Scientist: One isoleucine on our target, the DNA-binding transcriptional dual regulator Crp from Pirellulaceae, is ringed by side chains of a 64-residue minibinder.

The target is: MVNEPVTPSRLRDVQLGCDLPEVDQQTIANHGRLIRLAEGETVFREGERHSWVYWIVDGSVALEMTTGGTAPMSLLTLGRADLLAWSTMLGNRRMISTATATSPVELLAFDANELRELCQSNHEIGYQIMTHVAKQLASRLLATRLQLLDLFSHPSECDQ

The starting binder is: NDDDEDEALEEELERLLRNATGDDDDFFDIVKVLARILQRKAEKEGRRGGRDLMAFLILAAIRN

Folding the sequences together gives this model.
Amino acid sequence: MVNEPVTPSRLRDVQLGCDLPEVDQQTIANHGRLIRLAEGETVFREGERHSWVYWIVDGSVALEMTTGGTAPMSLLTLGRADLLAWSTMLGNRRMISTATATSPVELLAFDANELRELCQSNHEIGYQIMTHVAKQLASRLLATRLQLLDLFSHPSECDQ
Amino acid sequence: NDDDEDEALEEELERLLRNATGDDDDFFDIVKVLARILQRKAEKEGRRGGRDLMAFLILAAIRN
């Protein structure tokens, strides 16, 4: 286990807290941990109660789900700067999906309880973090819309 | 058999919706039962059923 200090530079890599004074960025960074995963390792499993939230610093992660005993279906791939397990910011959550590294991955990880407490005790930090979360959700909705448009195109006539 | 399993799933979905309080456990259970119902429909209906299942799962994955 390597316990690297997280610096404001790592926050900037995922565009978190860029508008805050350096002291506030350092405060956020002090709550963070860097986690490295090899391809094929899992971040969290479907059904697990989970209390961590992550930003992907580098690499790719797939969200997968099972449906009645079939092989898992890969639904969404997340990459650099994407938010992972965001719903844990709302409380301890049962994960809908399994998150699996599809490359070597580096995550910036926060205990969601600690991060919520920080947001509550320092509203300038809280506003920036929650605004970032909202923007990430908007971006994910856009990506989902494009994915759904692809899904409903003609399967055998795509270049006609 | 297949019809019995479909009835059991639909009955479970009705029970979950009737008793739902909006908690995260309710959401997880509802998503999983719906996914199973849609999977079974996809097995019977082909392309349209498969697209409906995939669309639902993609939307559910936004939660994570």

Colleague: That is target Ile96, which meets the binder's second helix and C-terminal end. The third helix lies along target Met73, Leu75, Leu148 and Leu151. Every structure and effect on binding here comes from computation, not experiment. Mutations are always in the binder, and the partners they touch belong to the target.

Scientist: What does Arg47Pro/Gly50Glu/Met54Arg do?

Colleague: All sit in helix 3, where only Met54 has steady partners, target Met73 and Leu151. The variant is a better predicted binder and becomes the incumbent, the design carried forward. Arg54 keeps that packing and adds a hydrogen bond to the target's Ser74 backbone. That may explain the gain, though the mutations aren't separated.

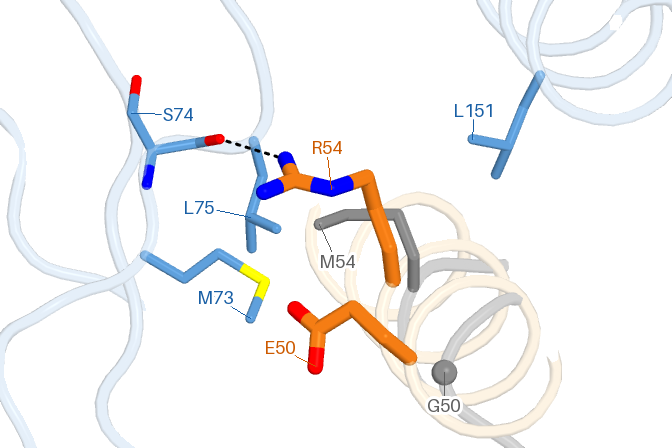
Met54Arg and Gly50Glu near target Met73, Ser74 and Leu151, with old side chains gray, new ones orange and target residues blue. Only one of the repeated predictions is pictured each time, with dashes for its possible hydrogen bonds; the text follows the consensus of the predictions, so the two can differ.

Scientist: And Asp3Glu/Leu13Tyr/Ile62Gln?

Colleague: The helix 1 positions have no lasting target contact, while Ile62 in helix 3 rests against Thr144 and bonds through its backbone to Trp86. The predicted effect is positive, and these mutations are kept. Gln62 preserves those contacts and hydrogen-bonds to target Arg140 and Thr144, so an amide plausibly suits this polar patch.

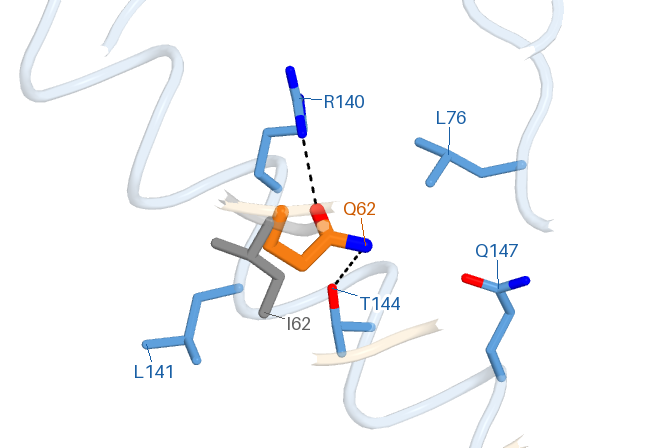
Ile62Gln beside target Arg140, Thr144 and Gln147.

Scientist: How about Lys32Trp/Arg51Leu/Ala55His/Arg63Lys?

Colleague: In helix 2, Lys32 forms a salt bridge with target Glu46 and bonds to the Ile96 backbone. Arg51 touches target Leu151 and Phe152, Ala55 touches Phe152, and Arg63 meets Ser87 and Ile96. The set is computed to be highly unfavorable. No reliable pose emerges, so blaming the loss of lysine's charge is only a guess.

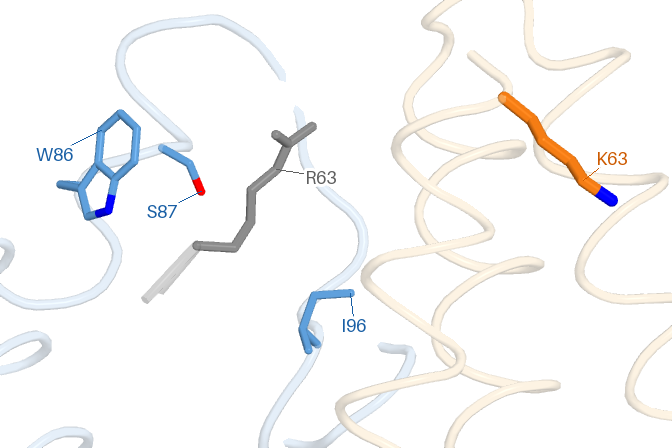
Arg63Lys, laid onto the earlier design's pose, with target Trp86, Ser87 and Ile96.

Scientist: What happens with Glu50Ser/Arg54Glu/Leu59Arg?

Colleague: Glu50 has no steady partner, Arg54 holds target Met73, Ser74 and Leu151, and Leu59 lies against Leu148. This is a far poorer predicted binder than the incumbent. Glu54 retains only Leu151, and Arg59 just grazes Leu148. Losing both the backbone bond and nonpolar packing probably matters.

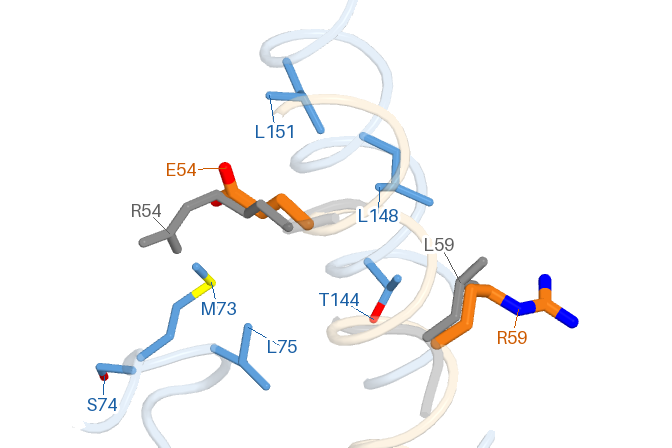
Arg54Glu and Leu59Arg with target Met73, Ser74, Leu148 and Leu151.

Scientist: And Lys32Arg/Leu57Tyr/Asn64Tyr?

Colleague: Lys32 pairs with target Glu46, and Leu57 nestles among Met65, Thr67, Met73 and Leu75. The binder's terminal Asn64 touches target Phe44 and Met95 and hydrogen-bonds with Ala85, Ile96, Ser97 and Arg140. The predicted effect is strongly negative. The binder can't be placed with confidence, so crowding by the tyrosines remains conjecture.

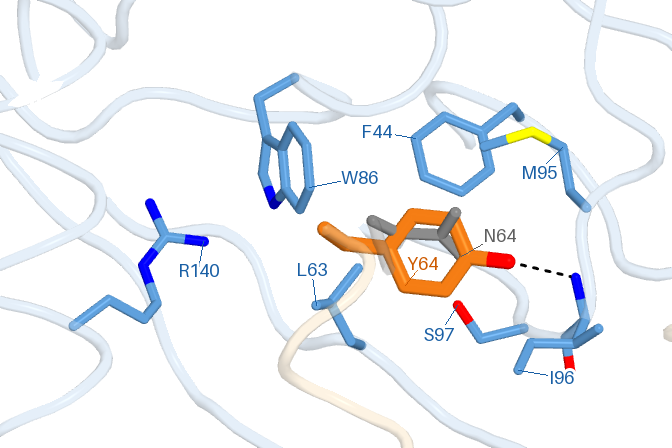
Asn64Tyr among target Phe44, Met95, Ile96 and Ser97.

Scientist: What about Asp25Asn/Phe28Met/Ala55Glu?

Colleague: Asp25 pairs with target Arg49, Phe28 covers Gly47 and the strand from Arg94 to Ile96, and Ala55 touches Phe152. The change is computed to be very unfavorable. Asn25 bonds to Arg94 instead, Met28 trades Met95 for Glu46, and Glu55 shifts to Leu148. Binder Asp29 also loses its salt bridge to Arg94, suggesting that helix 2 is less well seated.

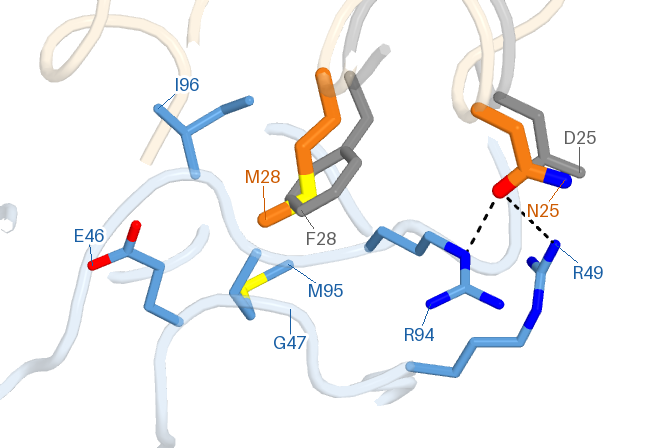
Phe28Met and Asp25Asn with target Arg49, Arg94, Met95 and Ile96.

Scientist: How does Arg51Asn/Arg54Tyr/Arg63Gln fare?

Colleague: Arg51 leans on target Leu151 and Phe152, Arg54 bonds to Ser74, and Arg63 sits near the like charge of Arg93. The variant is a poorer predicted binder. Asn51 keeps its partners and Gln63 removes the charge conflict, but Tyr54 gives up Met73 and Ser74 while picking up Leu75. The missing backbone bond is a plausible cost.

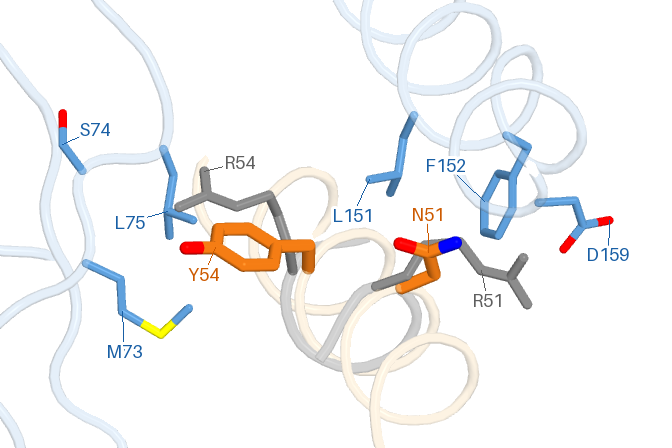
Arg54Tyr and Arg51Asn with target Ser74, Leu75, Leu151 and Phe152.

Scientist: And Lys32Gly/Arg48Ile/Glu50Ala/Gln62Arg?

Colleague: In the incumbent, Lys32 and Arg48 form salt bridges with target Glu46 and Asp159 respectively, Glu50 is free, and Gln62 bonds to Arg140 and Thr144. The predicted effect is negative and large. There is no trustworthy pose to explain it, although glycine could weaken helix 2 and Arg62 could repel target Arg140.

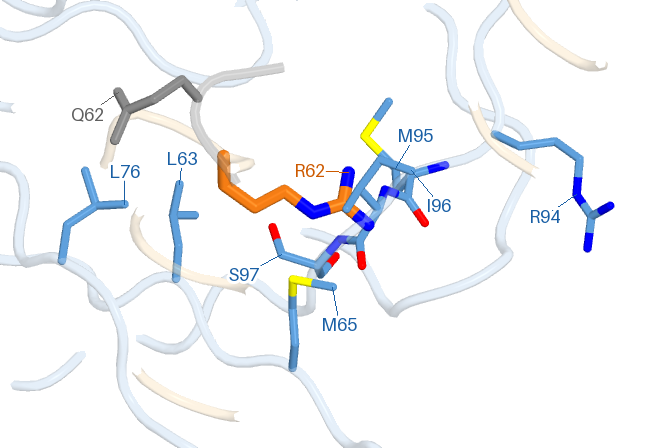
Gln62Arg, laid onto the earlier design's pose, with target Leu63, Met65, Leu76 and Ile96.

Scientist: What comes of Leu57Pro/Ala61Glu/Asn64Lys?

Colleague: Leu57 and Ala61 share target Leu75, and Asn64 makes its hydrogen bonds around Ser97. A much poorer predicted binder results, with no dependable placement. On general chemistry, proline may disrupt helix 3, and glutamate would bring charge to a greasy surface.

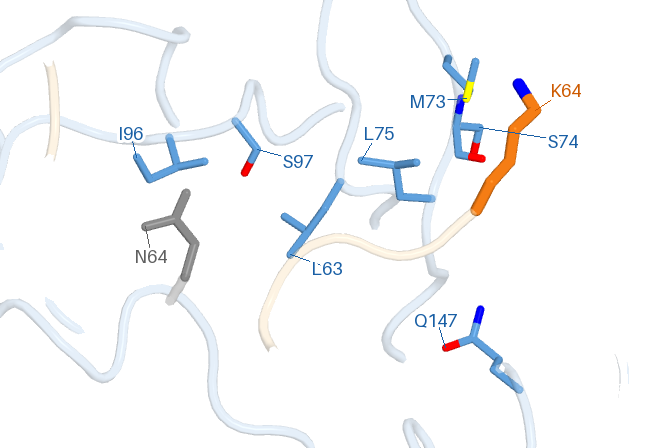
Asn64Lys, laid onto the earlier design's pose, with target Leu63, Ile96 and Ser97.

Scientist: And Asp29Gln/Gln39Ala/Leu57Tyr/Asn64Leu?

Colleague: Asp29 pairs with target Arg94, Gln39 touches Thr67, Leu57 covers the Met65 patch, and Asn64 bonds to Ile96 and Ser97. This is computed to be strongly unfavorable. Ala39 and Tyr57 keep their neighbors, but Gln29 lets go, and Leu64 hydrogen-bonds only through its backbone. Binder Arg54 also loses Ser74, so the cost may be spread over several polar contacts.

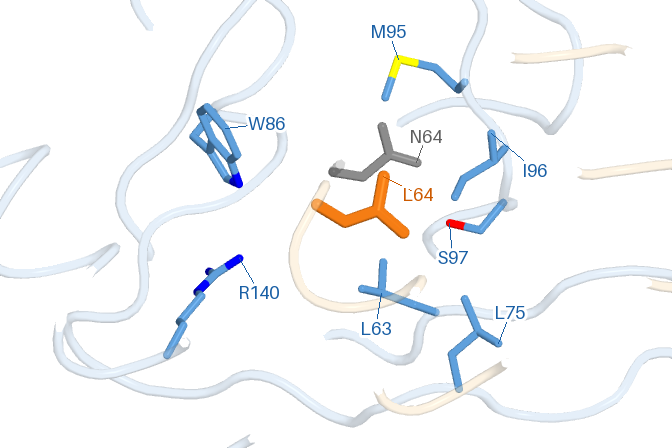
Asn64Leu with target Leu63, Ile96, Ser97 and Arg140.

Scientist: What does Lys32Arg/Arg63Gln/Asn64Tyr do?

Colleague: Lys32 and Asn64 both bond to the target's Ile96 backbone, and Arg63 rests against that residue. The predicted effect is sharply negative. Arg32 keeps the Glu46 salt bridge but bonds to Thr66 instead of Ile96, and Gln63 leaves Ile96 too. Tyr64 lies against Ser87, Met95 and Ile96, with only its Ala85 hydrogen bond left. Packing apparently cannot replace the polar network.

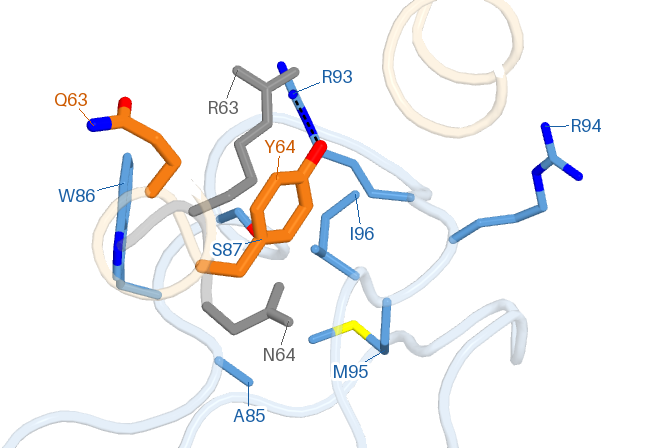
Asn64Tyr and Arg63Gln with target Ala85, Ser87, Met95 and Ile96.

Scientist: How about Ala35Thr/Glu43Asp/Ile58Leu/Ala61Val?

Colleague: In helix 2, Ala35 brushes target Thr67 and Glu43 has no steady partner. In helix 3, Ile58 touches Leu75 and Gln147, and Ala61 touches Leu75. The combination is computed to be favorable and becomes the incumbent. Thr35 settles against Thr67, Asp43 stays free, Leu58 keeps the same partners, and Val61 reaches target Leu63, Met65, Leu75 and Leu76. Fuller hydrophobic packing is a likely reason, though no mutation is isolated.

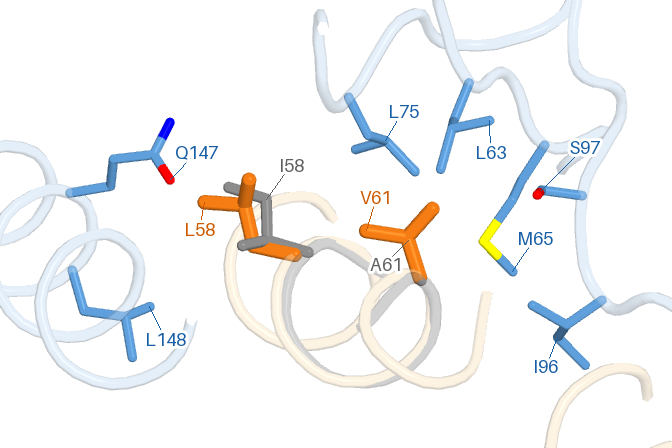
Ala61Val and Ile58Leu with target Leu63, Met65, Leu75 and Gln147.

Scientist: And Asp25Gly/Leu53Glu/Ala55Met?

Colleague: Asp25 pairs with target Arg49, Leu53 touches Met73, and Ala55 touches Phe152. The variant is a far poorer predicted binder. Met55 adds contact with Leu148, but Gly25 loses the salt bridge and Glu53 leaves Met73, merely skimming Thr67. Those losses may outweigh the extra packing.

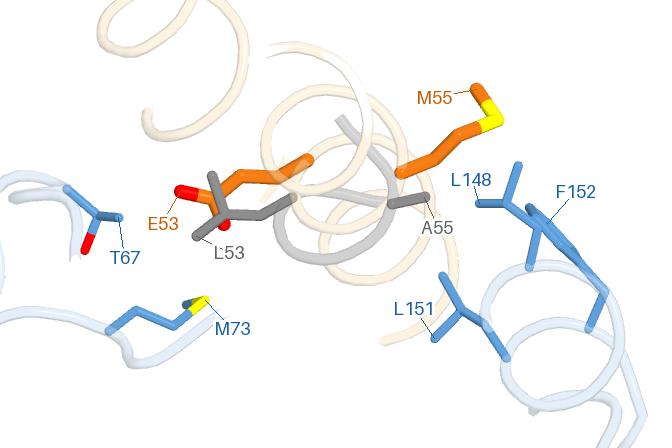
Ala55Met and Leu53Glu with target Thr67, Met73, Leu148 and Phe152.

Scientist: What happens with Arg36Leu/Val61Gln/Arg63Asn?

Colleague: Arg36 grazes target Thr67 and Gly68, Val61 fills the hydrophobic patch, and Arg63 rests on Ser87. The predicted effect is negative. Leu36 stays marginal, and Asn63 keeps only its backbone bond to Ser87. Gln61 gains hydrogen bonds to the target backbone at Met73, Leu75 and Leu76, but these may not repay the cost of removing an amide from water.

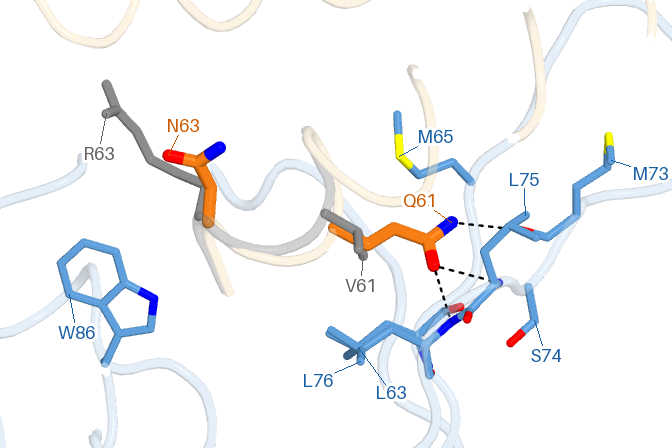
Val61Gln and Arg63Asn with target Leu63, Met65, Leu75 and Leu76.

Scientist: And Asp24Val/Phe28Leu/Arg36Leu?

Colleague: Asp24 pairs with target Arg93 and bonds to the Arg94 backbone, Phe28 spans Gly47 and the Ile96 strand, and Arg36 is peripheral. These mutations are computed to be unfavorable. Val24 loses its polar contacts, although binder Asp23 takes over the salt bridge. Leu36 remains peripheral, and Leu28 misses Gly47 and Met95. As with methionine there, the ring's broad face may be hard to replace.

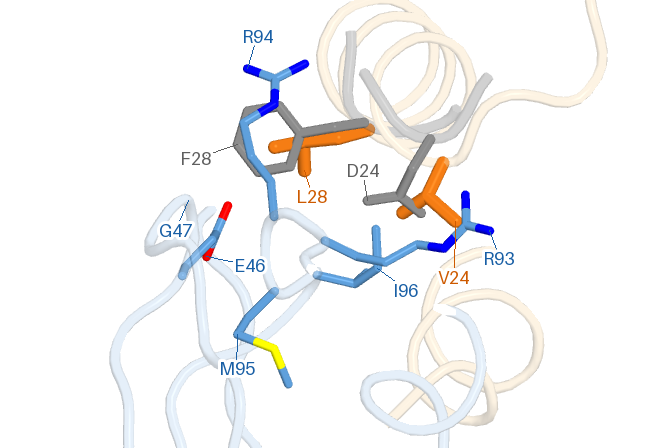
Phe28Leu and Asp24Val with target Gly47, Arg93, Arg94 and Ile96.

Scientist: What about Asp25Gly/Gln39Met/Leu53Tyr/Leu57Val?

Colleague: Asp25 pairs with target Arg49, Gln39 bonds to Thr67, and both leucines touch Met73. This gives a much poorer predicted binder. The salt bridge and hydrogen bond disappear, Tyr53 moves to Thr67, and Val57 retains only Met65 and Leu75. Reduced cover of Met73 probably adds to the polar losses.

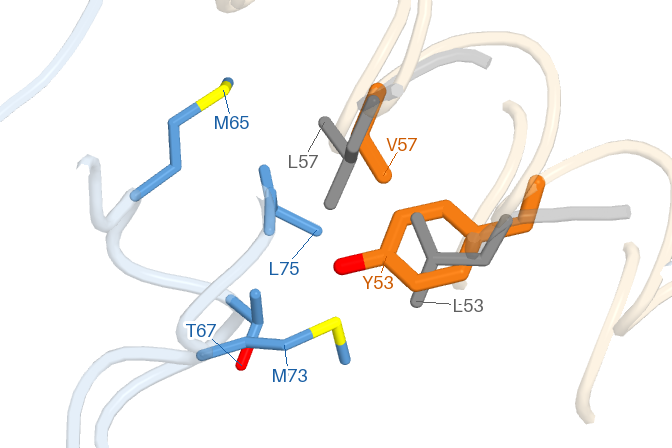
Leu57Val and Leu53Tyr with target Met65, Thr67, Met73 and Leu75.

Scientist: Which design is best overall?

Colleague: The one combining Arg47Pro/Gly50Glu/Met54Arg, Asp3Glu/Leu13Tyr/Ile62Gln and Ala35Thr/Glu43Asp/Ile58Leu/Ala61Val. It is a far better predicted binder than the start, with a confidently modelled interface.

Its sequence is: NDEDEDEALEEEYERLLRNATGDDDDFFDIVKVLTRILQRKADKEGPRGERDLRAFLLLAVQRN

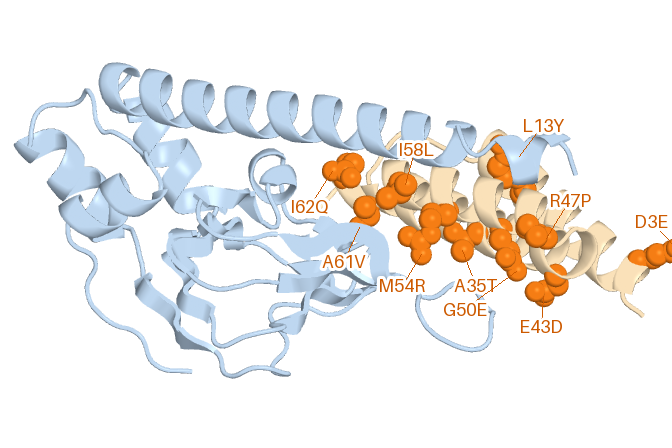
The final complex, with the target pale blue, the binder pale orange and side chains that differ from the start as orange spheres.

Scientist: So what does this target want from a binder?

Colleague: On helix 2, the predictions favor an aromatic Phe28 against the target's Ile96 strand, surrounded by matched charges: aspartates at 24, 25 and 29 for target Arg93, Arg49 and Arg94, and Lys32 for Glu46. On helix 3, they favor leucines at 53, 57, 58 and 59 and a compact Val61 along the target's largely nonpolar face. They also favor well-placed hydrogen bonds: Arg54 to the Ser74 backbone, Gln62 to Thr144, and Asn64 to Ile96 and Ser97.

They disfavor variants that remove those salt bridges, put charged or polar groups into the hydrophobic patch, or replace binder Phe28 or Asn64. Since the mutations come in groups, each preference for a single position is an inference.